# Antibody mutations against ribosomal protein uL23

The site on large ribosomal subunit protein uL23 posed a mixed chemical problem. Hydrophobic side chains lay among aspartates and arginines, so an antibody Fv had to cover a greasy surface while finding partners for charges of both signs.

Target sequence: MPSFDPRDLADLVRRPIVTEKATILMEQNKYTFEVIPKASKPEIKAAIEDLFQVKVVKVNTNLPPRKKRRVGKFIGYKPQYKRAIVTVAPGDEDKIRQVLFPEV

Starting Fv: VH: EVQLQQSGADLVKPGASVKLSCTASGFTFTPHFYHWVKQRPEQGLEWIGRILPLNGKTKYDPKFQGKATITTDTSSNTAYLQLSSLTSEDTAVYYCASIYILSDPEDSYWGQGTSVTVSS VL: DIQMTQSPASLSASVGETVTITCRASGNIDGEVAWYQQKQGKSPQLLVYSADNLADGVPSRFSGSGSGTQYSLKINSLQPEDFGSYYCQHPLYSQWTFGGGTKLEIK

Predicted starting complex, target first:
Amino acid sequence: MPSFDPRDLADLVRRPIVTEKATILMEQNKYTFEVIPKASKPEIKAAIEDLFQVKVVKVNTNLPPRKKRRVGKFIGYKPQYKRAIVTVAPGDEDKIRQVLFPEV
Amino acid sequence: EVQLQQSGADLVKPGASVKLSCTASGFTFTPHFYHWVKQRPEQGLEWIGRILPLNGKTKYDPKFQGKATITTDTSSNTAYLQLSSLTSEDTAVYYCASIYILSDPEDSYWGQGTSVTVSS
Amino acid sequence: DIQMTQSPASLSASVGETVTITCRASGNIDGEVAWYQQKQGKSPQLLVYSADNLADGVPSRFSGSGSGTQYSLKINSLQPEDFGSYYCQHPLYSQWTFGGGTKLEIK
């Protein structure tokens, strides 16, 4: 693993993205997540593997444009999150899907 | 319904150990972080540590290294906090709280707290 | 690791007053702040998440603000049920850090 020190791997991954497009990708064993902007592809791979106990074969990332935020007379930006599409090895589908779609 | 049910109050002697329980219902146990928080009488909230049952990994605040041990039993949907070598400084209410690994903080759930009294 | 410094430690105010509680992080936390209310003998209850979003059921007289390292909780027009303790929190999934708390008392 590439060395990175300051942060627990669990804190790199925020939430799944469950849009219509992301749902279609799951048929290809590809899962879409919000991650912190500074997370690299190797870090995202390590985080997903550690959290879900799966093998990741590919990570694609995209950093969407920042959205502006107005607070009274000040203008700032909302927190920005990077999108990651993670391809999971064949045979590990149930491990990650069980977390994403838990039974009640 | 979603619940975290904590074990009942304990009165214990100095030097003993205690094991507190936090039982989850209404959601899948393993993909949640289970955090433990201490609150001494009329004091603030102190984070002790947490466990993620999905991968078995723990993390502790350095102040609680050697004092606290966090474990789980997946078959009973229960997280545990064990406190060793009890002193009067361990007299407190202990809360468990859970958060799904992919949720925002507003999806966290808190137990009702367990009072531990260490009598000298 | 991030430390959260909350002030004031205690505060006396009358019903109808407006009060502000502040929390400073030891480093930039990019709005990852929650605020909790705790009434005597009860579990902490979430008021605000992500610096300025009200949790469900929280009255609009509560508001959160801030960025970078400086964050505030404001309570407009205090009601009798607002007296109690308040905590800021930096909530990572892997670890939590609480401010020292503010006890809000009736004057």

All structures and binding outcomes here were predicted by computation, and none was measured. Residues are numbered sequentially along each chain, not by an antibody convention. Each mutant was compared with the parent sequence, meaning the best design up to that point.

## Heavy-chain Y100K + light-chain Q95S

Heavy-chain Y100K + light-chain Q95S gave a predicted gain and became the parent sequence. In CDR-H3, Y100 had packed against target V99 and hydrogen-bonded to its backbone, whereas K100 only grazed it. Light-chain position 95 made no lasting contact in either form. Heavy-chain L102 newly reached target V13, which may have helped, but neither mutation could be credited alone.

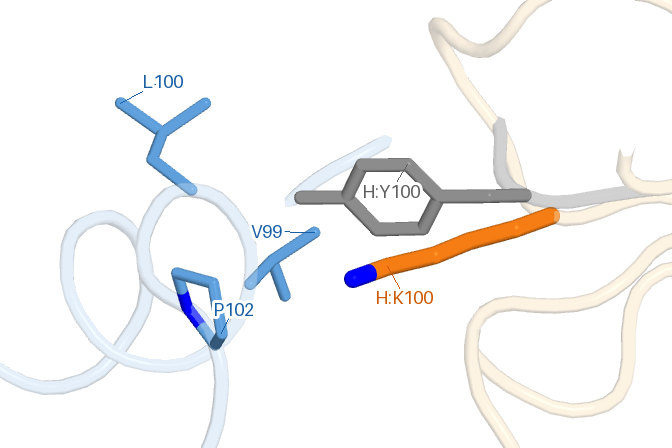
Heavy-chain Y100K near target V99, L100 and P102, with the old side chain gray, the new one orange and target residues blue. Each close-up shows one of several predicted models, with close polar atoms joined by dashes; only those that persist from model to model count as bonds in the text.

## Heavy-chain L52S + light-chain L92M

The modelled interface deteriorated with heavy-chain L52S + light-chain L92M. In CDR-H2, serine gave up leucine's faint contact with target L51, while light-chain M92 lay against target D11 as leucine had. Heavy-chain K100 gained packing on target V99, but heavy-chain N55 lost its side-chain hydrogen bond to target D50. The smaller serine may have left CDR-H2 less well supported.

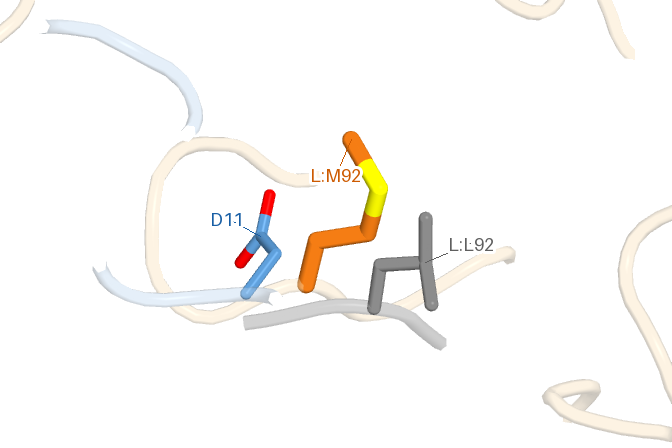
Light-chain L92M beside target D11.

## Light-chain G31N

Light-chain G31N left the ranking about level and was not kept. Neither residue at this CDR-L1 position engaged the target consistently. The salt bridge from light-chain D52 to target R69 disappeared at no evident cost, suggesting that it mattered little.

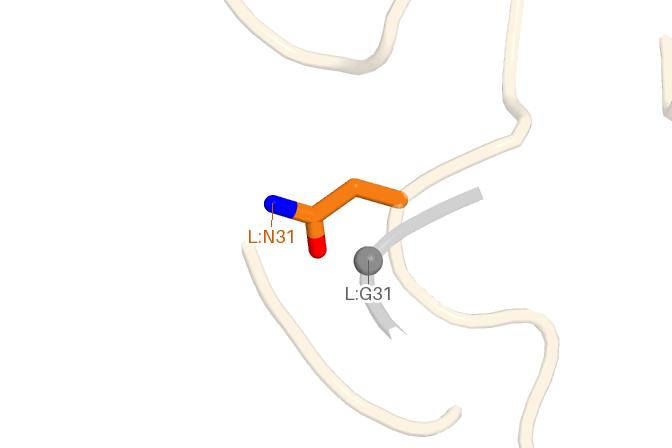
Light-chain G31N, with no target residue close enough to draw.

## Light-chain S94G

Light-chain S94G was expected to reduce affinity. This CDR-L3 serine had hydrogen-bonded to target D11 through both backbone and side chain, and glycine kept only the backbone bond. A hydroxyl is a good donor to a carboxylate, so its removal was the likely cause, perhaps along with a more flexible loop.

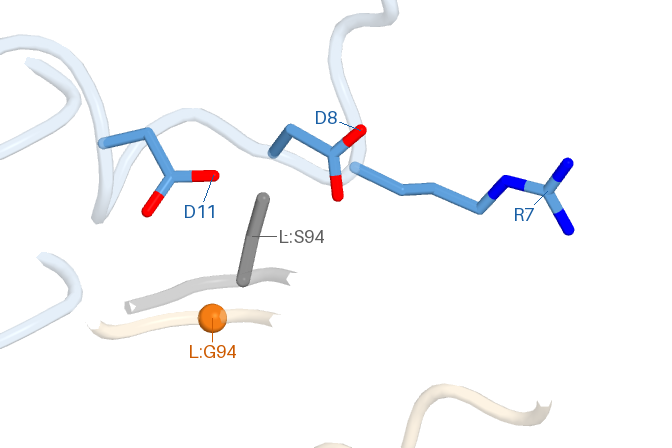
Light-chain S94G near target R7, D8 and D11.

## Heavy-chain K100Y + light-chain S94K

Heavy-chain K100Y + light-chain S94K produced a large predicted loss. The complex could not be placed reliably, so there were no new contacts to interpret. Tyrosine had been accommodated at heavy-chain 100 in the starting design, which cast more suspicion on the long lysine replacing serine beside target D11, though it was not tested alone.

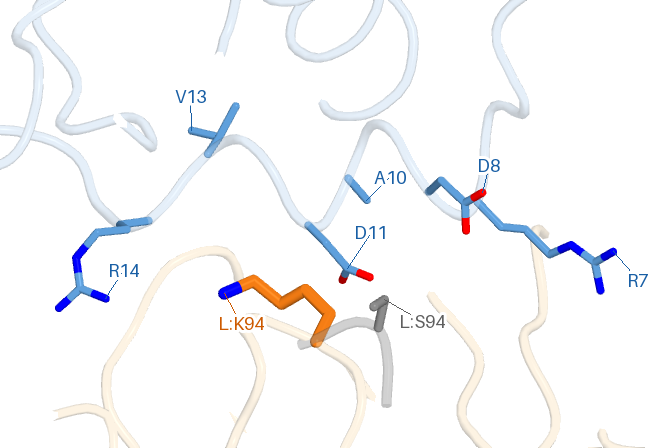
Light-chain S94K near target R7, D8, D11 and R14.

## Heavy-chain L54Y + K57N

The heavy-chain L54Y + K57N mutant ranked lower. In CDR-H2, Y54 packed against target Q53 and V99, which leucine had only brushed. N57 replaced lysine's packing and salt bridge at target D50 with a hydrogen bond. Either the added bulk or the lost charge pair could have been responsible.

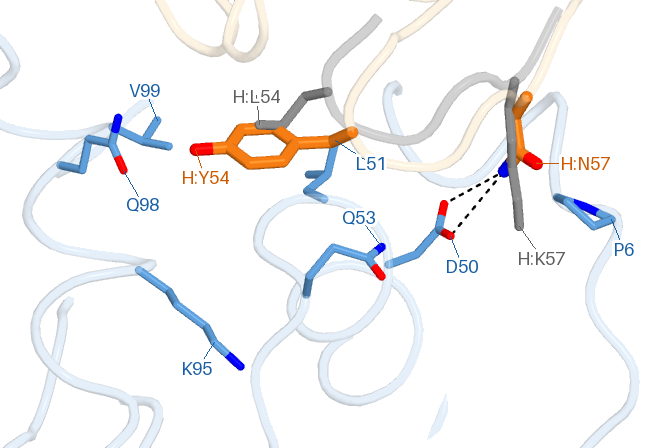
Heavy-chain L54Y + K57N near target D50, L51, Q53 and V99.

## Heavy-chain D107N

The modelled interface improved with heavy-chain D107N, which was carried into the parent sequence. Neither residue at this CDR-H3 position held a contact with the target, yet heavy-chain N55 now packed against target Q53, and heavy-chain K100 against target V99. Removing a negative charge while keeping nearly the same shape may have helped the loop settle.

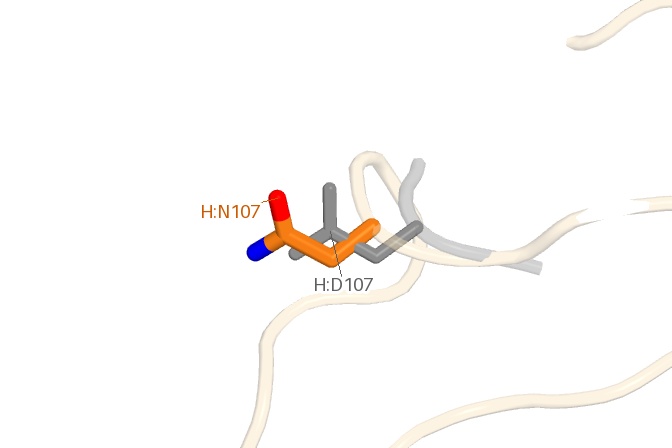
Heavy-chain D107N, with no target residue within drawing range.

## Heavy-chain H32L + light-chain G31E

Heavy-chain H32L + light-chain G31E ranked far lower. Light-chain E31 gained a salt bridge to target R69 and packed against target P79. In CDR-H1, however, leucine lost histidine's marginal contact with target E103, and heavy-chain K100 stopped packing on target V99. These changes did not explain so large a drop, but a new charge pair was evidently no guarantee of improvement.

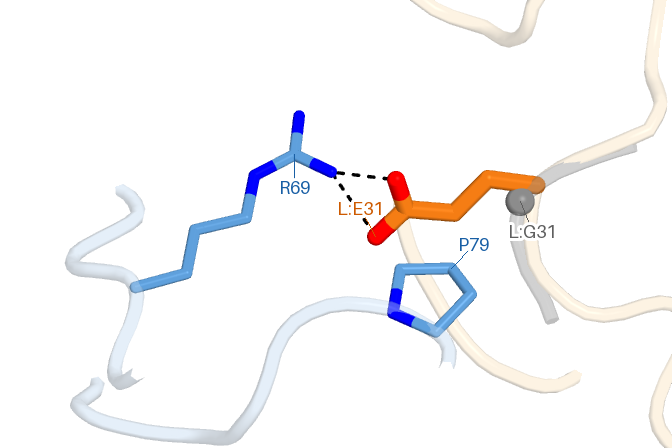
Light-chain G31E beside target R69 and P79.

## Light-chain L92N

Light-chain L92N brought a predicted loss. Leucine in CDR-L3 had rested against target D11, while asparagine hardly reached it and formed no hydrogen bond in return. Nonpolar bulk seemed to suit this position despite the acidic neighbour.

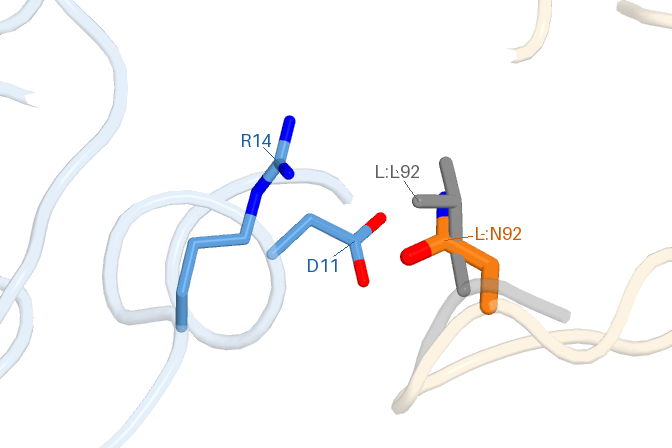
Light-chain L92N near target D11 and R14.

## Heavy-chain K59Y

Affinity was expected to fall with heavy-chain K59Y. The CDR-H2 lysine had formed a salt bridge with target D8, which the neutral tyrosine only skimmed. Light-chain E32 also lost its bridge to target R14. New packing between heavy-chain P31 and target V99 apparently could not make up for the missing charge pairs.

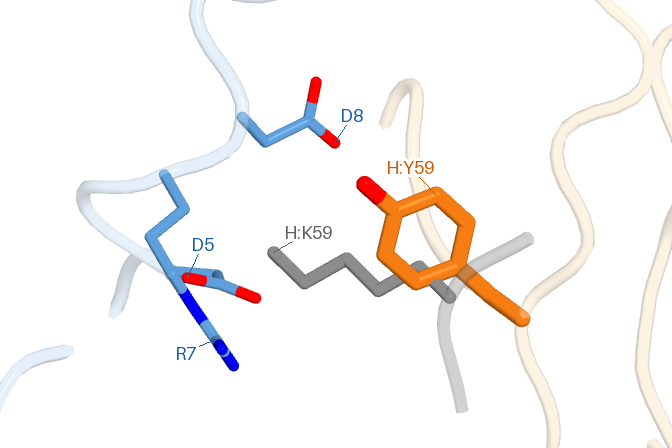
Heavy-chain K59Y near target D5, R7 and D8.

## Heavy-chain F33I

Heavy-chain F33I made no appreciable predicted difference, and the parent sequence stood. Isoleucine in CDR-H1 lost the ring's contact with target A10, but light-chain Y93 took up packing there while losing its hydrogen bond to the target R14 backbone. Heavy-chain T30 gained a hydrogen bond to target Q98, and light-chain E32 a salt bridge to target R15. The exchanges seemed to balance.

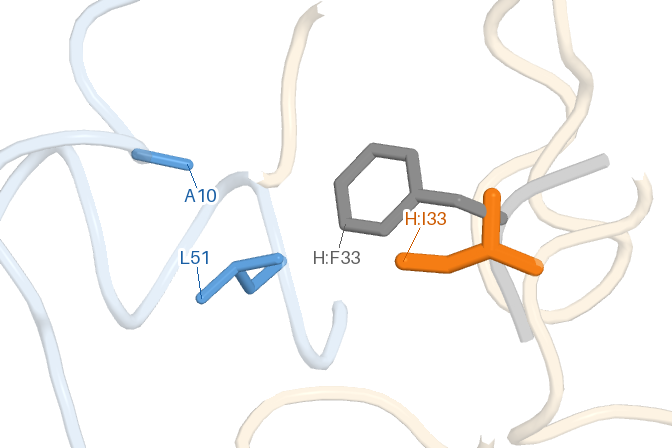
Heavy-chain F33I near target A10 and L51.

## Heavy-chain K57S + light-chain Y93M

Heavy-chain K57S + light-chain Y93M ranked alongside the parent sequence and was not adopted. Serine abandoned the packing and salt bridge at target D50. In CDR-L3, methionine lost tyrosine's hydrogen bond to the target R14 backbone, kept its own backbone bond to target D11 and packed against target A10. A cost and a benefit may have cancelled, or both mutations may have been neutral.

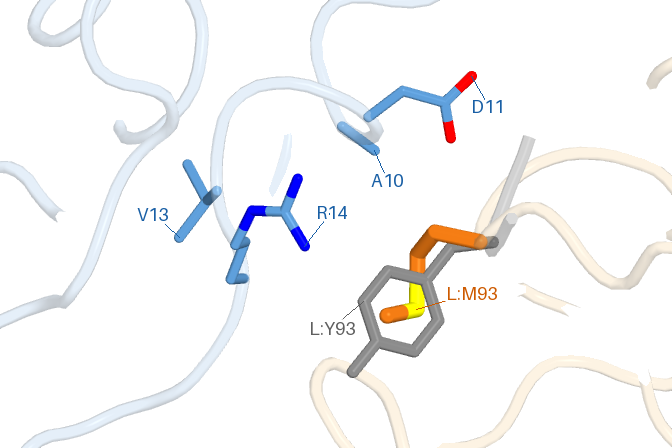
Light-chain Y93M near target A10, D11, V13 and R14.

## Heavy-chain L102V + light-chain S94L

The modelled interface deteriorated sharply with heavy-chain L102V + light-chain S94L. Valine in CDR-H3 retained leucine's contacts with target V13, P16, F33 and F52 and added R15. Light-chain L94 packed against target D8 and D11 and kept the backbone bond to D11, but had no hydroxyl to offer. Elsewhere, heavy-chain N55 left target Q53 and heavy-chain P31 met target V99. A greasy group against aspartates was a plausible culprit, consistent with the other replacements of that serine, although valine could not be cleared.

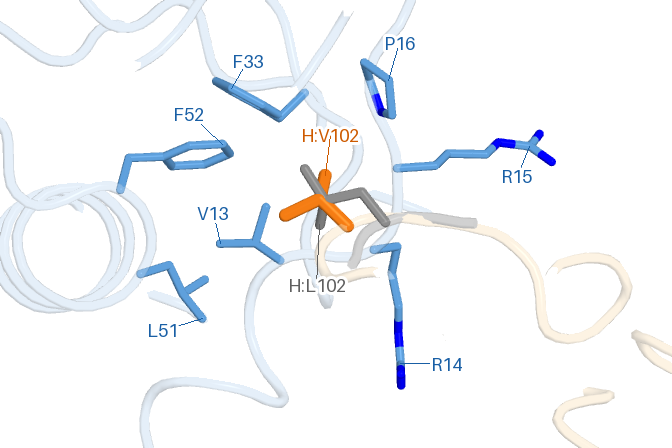
Heavy-chain L102V among target V13, P16, F33 and F52.

## Heavy-chain F27R + I101W

A large predicted loss followed heavy-chain F27R + I101W. In CDR-H1, arginine lost phenylalanine's slight contact with target E103. In CDR-H3, isoleucine had packed against target F52 and V99, but tryptophan met target P16 instead. The Fv shifted, taking heavy-chain L102 off target V13 and F33, and heavy-chain N55 off target Q53. The indole may have been too large, though F27R could also have disturbed its own loop.

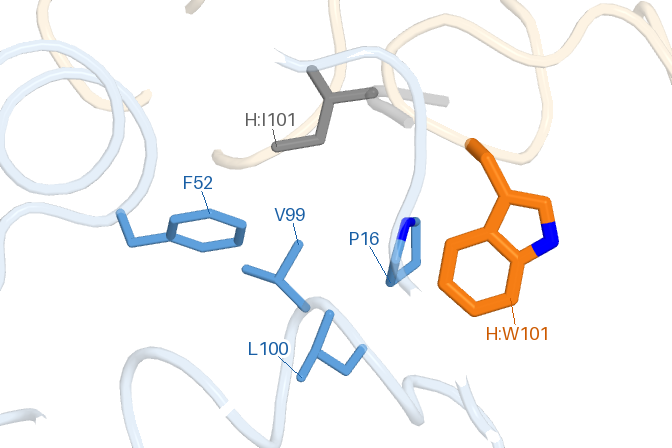
Heavy-chain I101W near target P16, F52, V99 and L100.

## Heavy-chain S103G + light-chain Y93V

Heavy-chain S103G + light-chain Y93V was expected to enhance affinity and became the parent sequence. Position 103 in CDR-H3 had no persistent contact before or after. Light-chain V93 traded the hydrogen bond to the target R14 backbone for packing on target A10, keeping its backbone bond to target D11. Heavy-chain F33 and L52 both gained packing on target L51, and light-chain E32 paired with target R15. A smaller side chain at either mutated position may have allowed a closer fit.

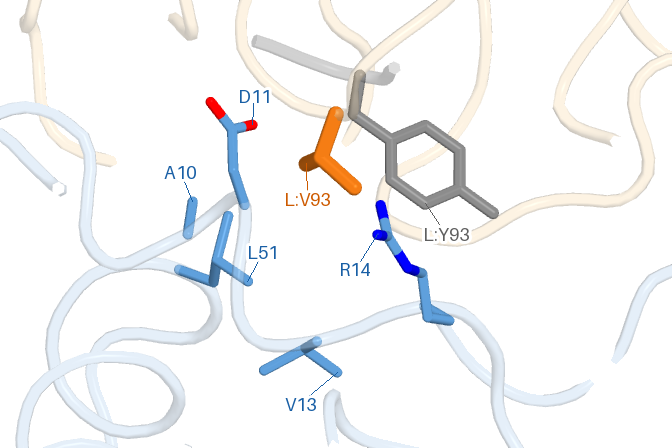
Light-chain Y93V near target A10, D11, R14 and L51.

## Heavy-chain I101R

Heavy-chain I101R caused a steep predicted loss. Isoleucine had nestled against target L51, F52 and V99, whereas arginine scarcely reached target L100. The Fv moved: heavy-chain K100 lost the backbone hydrogen bond to target V99 that it made in the parent sequence, heavy-chain L102 left target V13 and F33, and light-chain E32 came close to the like-charged target E34. Heavy-chain K59 gained a salt bridge to target D11 and light-chain V93 met target R14, without rescuing the mutant. The hydrophobic patch probably could not accommodate a long, charged side chain.

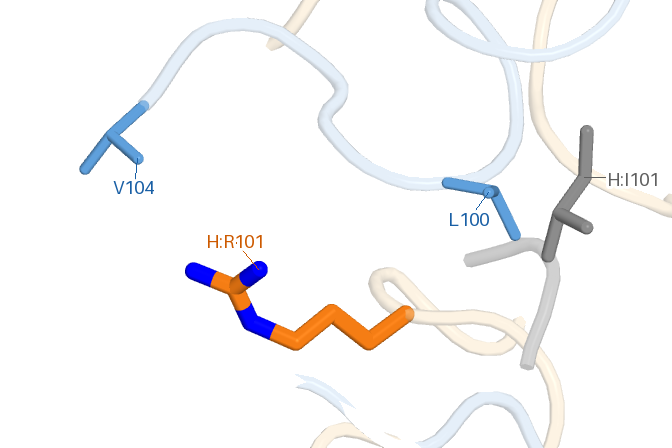
Heavy-chain I101R near target L100 and V104, with the old binder laid onto the new pose.

## Heavy-chain K100R

The ranking held about steady with heavy-chain K100R, so lysine stayed. Arginine preserved the hydrogen bond to the target V99 backbone and packed against target P102 instead of V99, while heavy-chain K59 gained a salt bridge to target D11. Either long, basic side chain appeared adequate here.

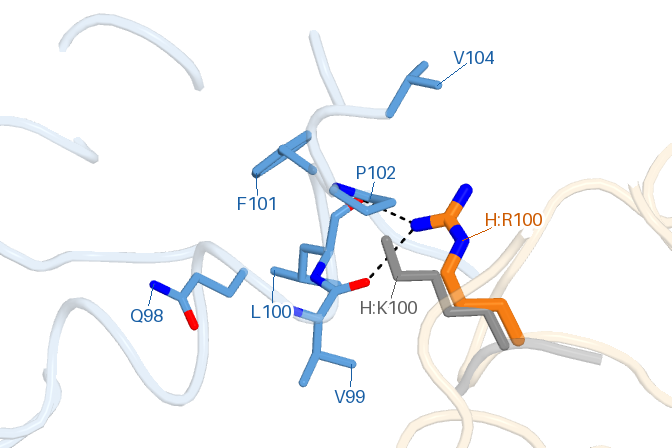
Heavy-chain K100R near target Q98, V99, F101 and P102.

## The resulting design

The best design combined heavy-chain Y100K + S103G + D107N with light-chain Y93V + Q95S. It ranked far higher than the starting Fv, although its predicted interface carried only moderate confidence.

Final Fv: VH: EVQLQQSGADLVKPGASVKLSCTASGFTFTPHFYHWVKQRPEQGLEWIGRILPLNGKTKYDPKFQGKATITTDTSSNTAYLQLSSLTSEDTAVYYCASIKILGDPENSYWGQGTSVTVSS VL: DIQMTQSPASLSASVGETVTITCRASGNIDGEVAWYQQKQGKSPQLLVYSADNLADGVPSRFSGSGSGTQYSLKINSLQPEDFGSYYCQHPLVSSWTFGGGTKLEIK

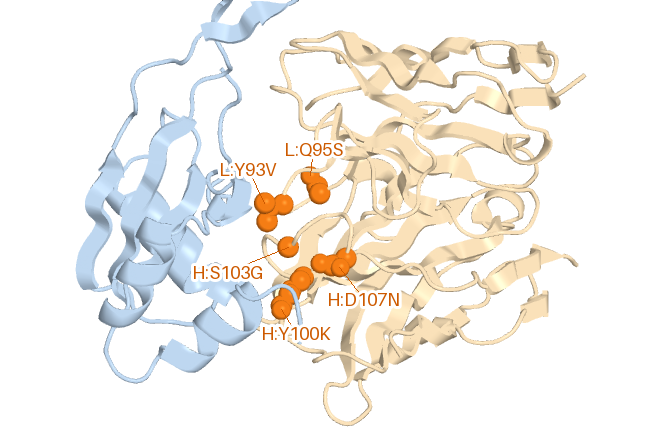
The final complex, with the target pale blue, the binder pale orange and side chains that differ from the start as orange spheres.

## What uL23 asks of a binder

The predictions favored aliphatic CDR-H3 side chains on the hydrophobic patch: heavy-chain I101 against target L51, F52 and V99, and heavy-chain L102 against target V13, F33 and F52. Heavy-chain P31, F33, L52 and L54 extended that cover, though isoleucine was tolerated at 33. Lysine or arginine at heavy-chain 100 could bond to the target V99 backbone.

Around target D11, the models preferred light-chain S94 with its hydroxyl and a nonpolar residue at light-chain 92. The best design added a compact light-chain V93 against target A10, though that mutation was never isolated. Lysine was favored over tyrosine at heavy-chain 59, near target D8 and D11. Heavy-chain N55 and K57 met target D50, and light-chain E32 met target R15, but the need for these residues was not established. Away from direct contact, neutral asparagine was favored over aspartate at heavy-chain 107.

The predictions argued against arginine, and probably tryptophan, at heavy-chain 101, against replacing light-chain S94, and against giving up central packing for a salt bridge at the edge of the site.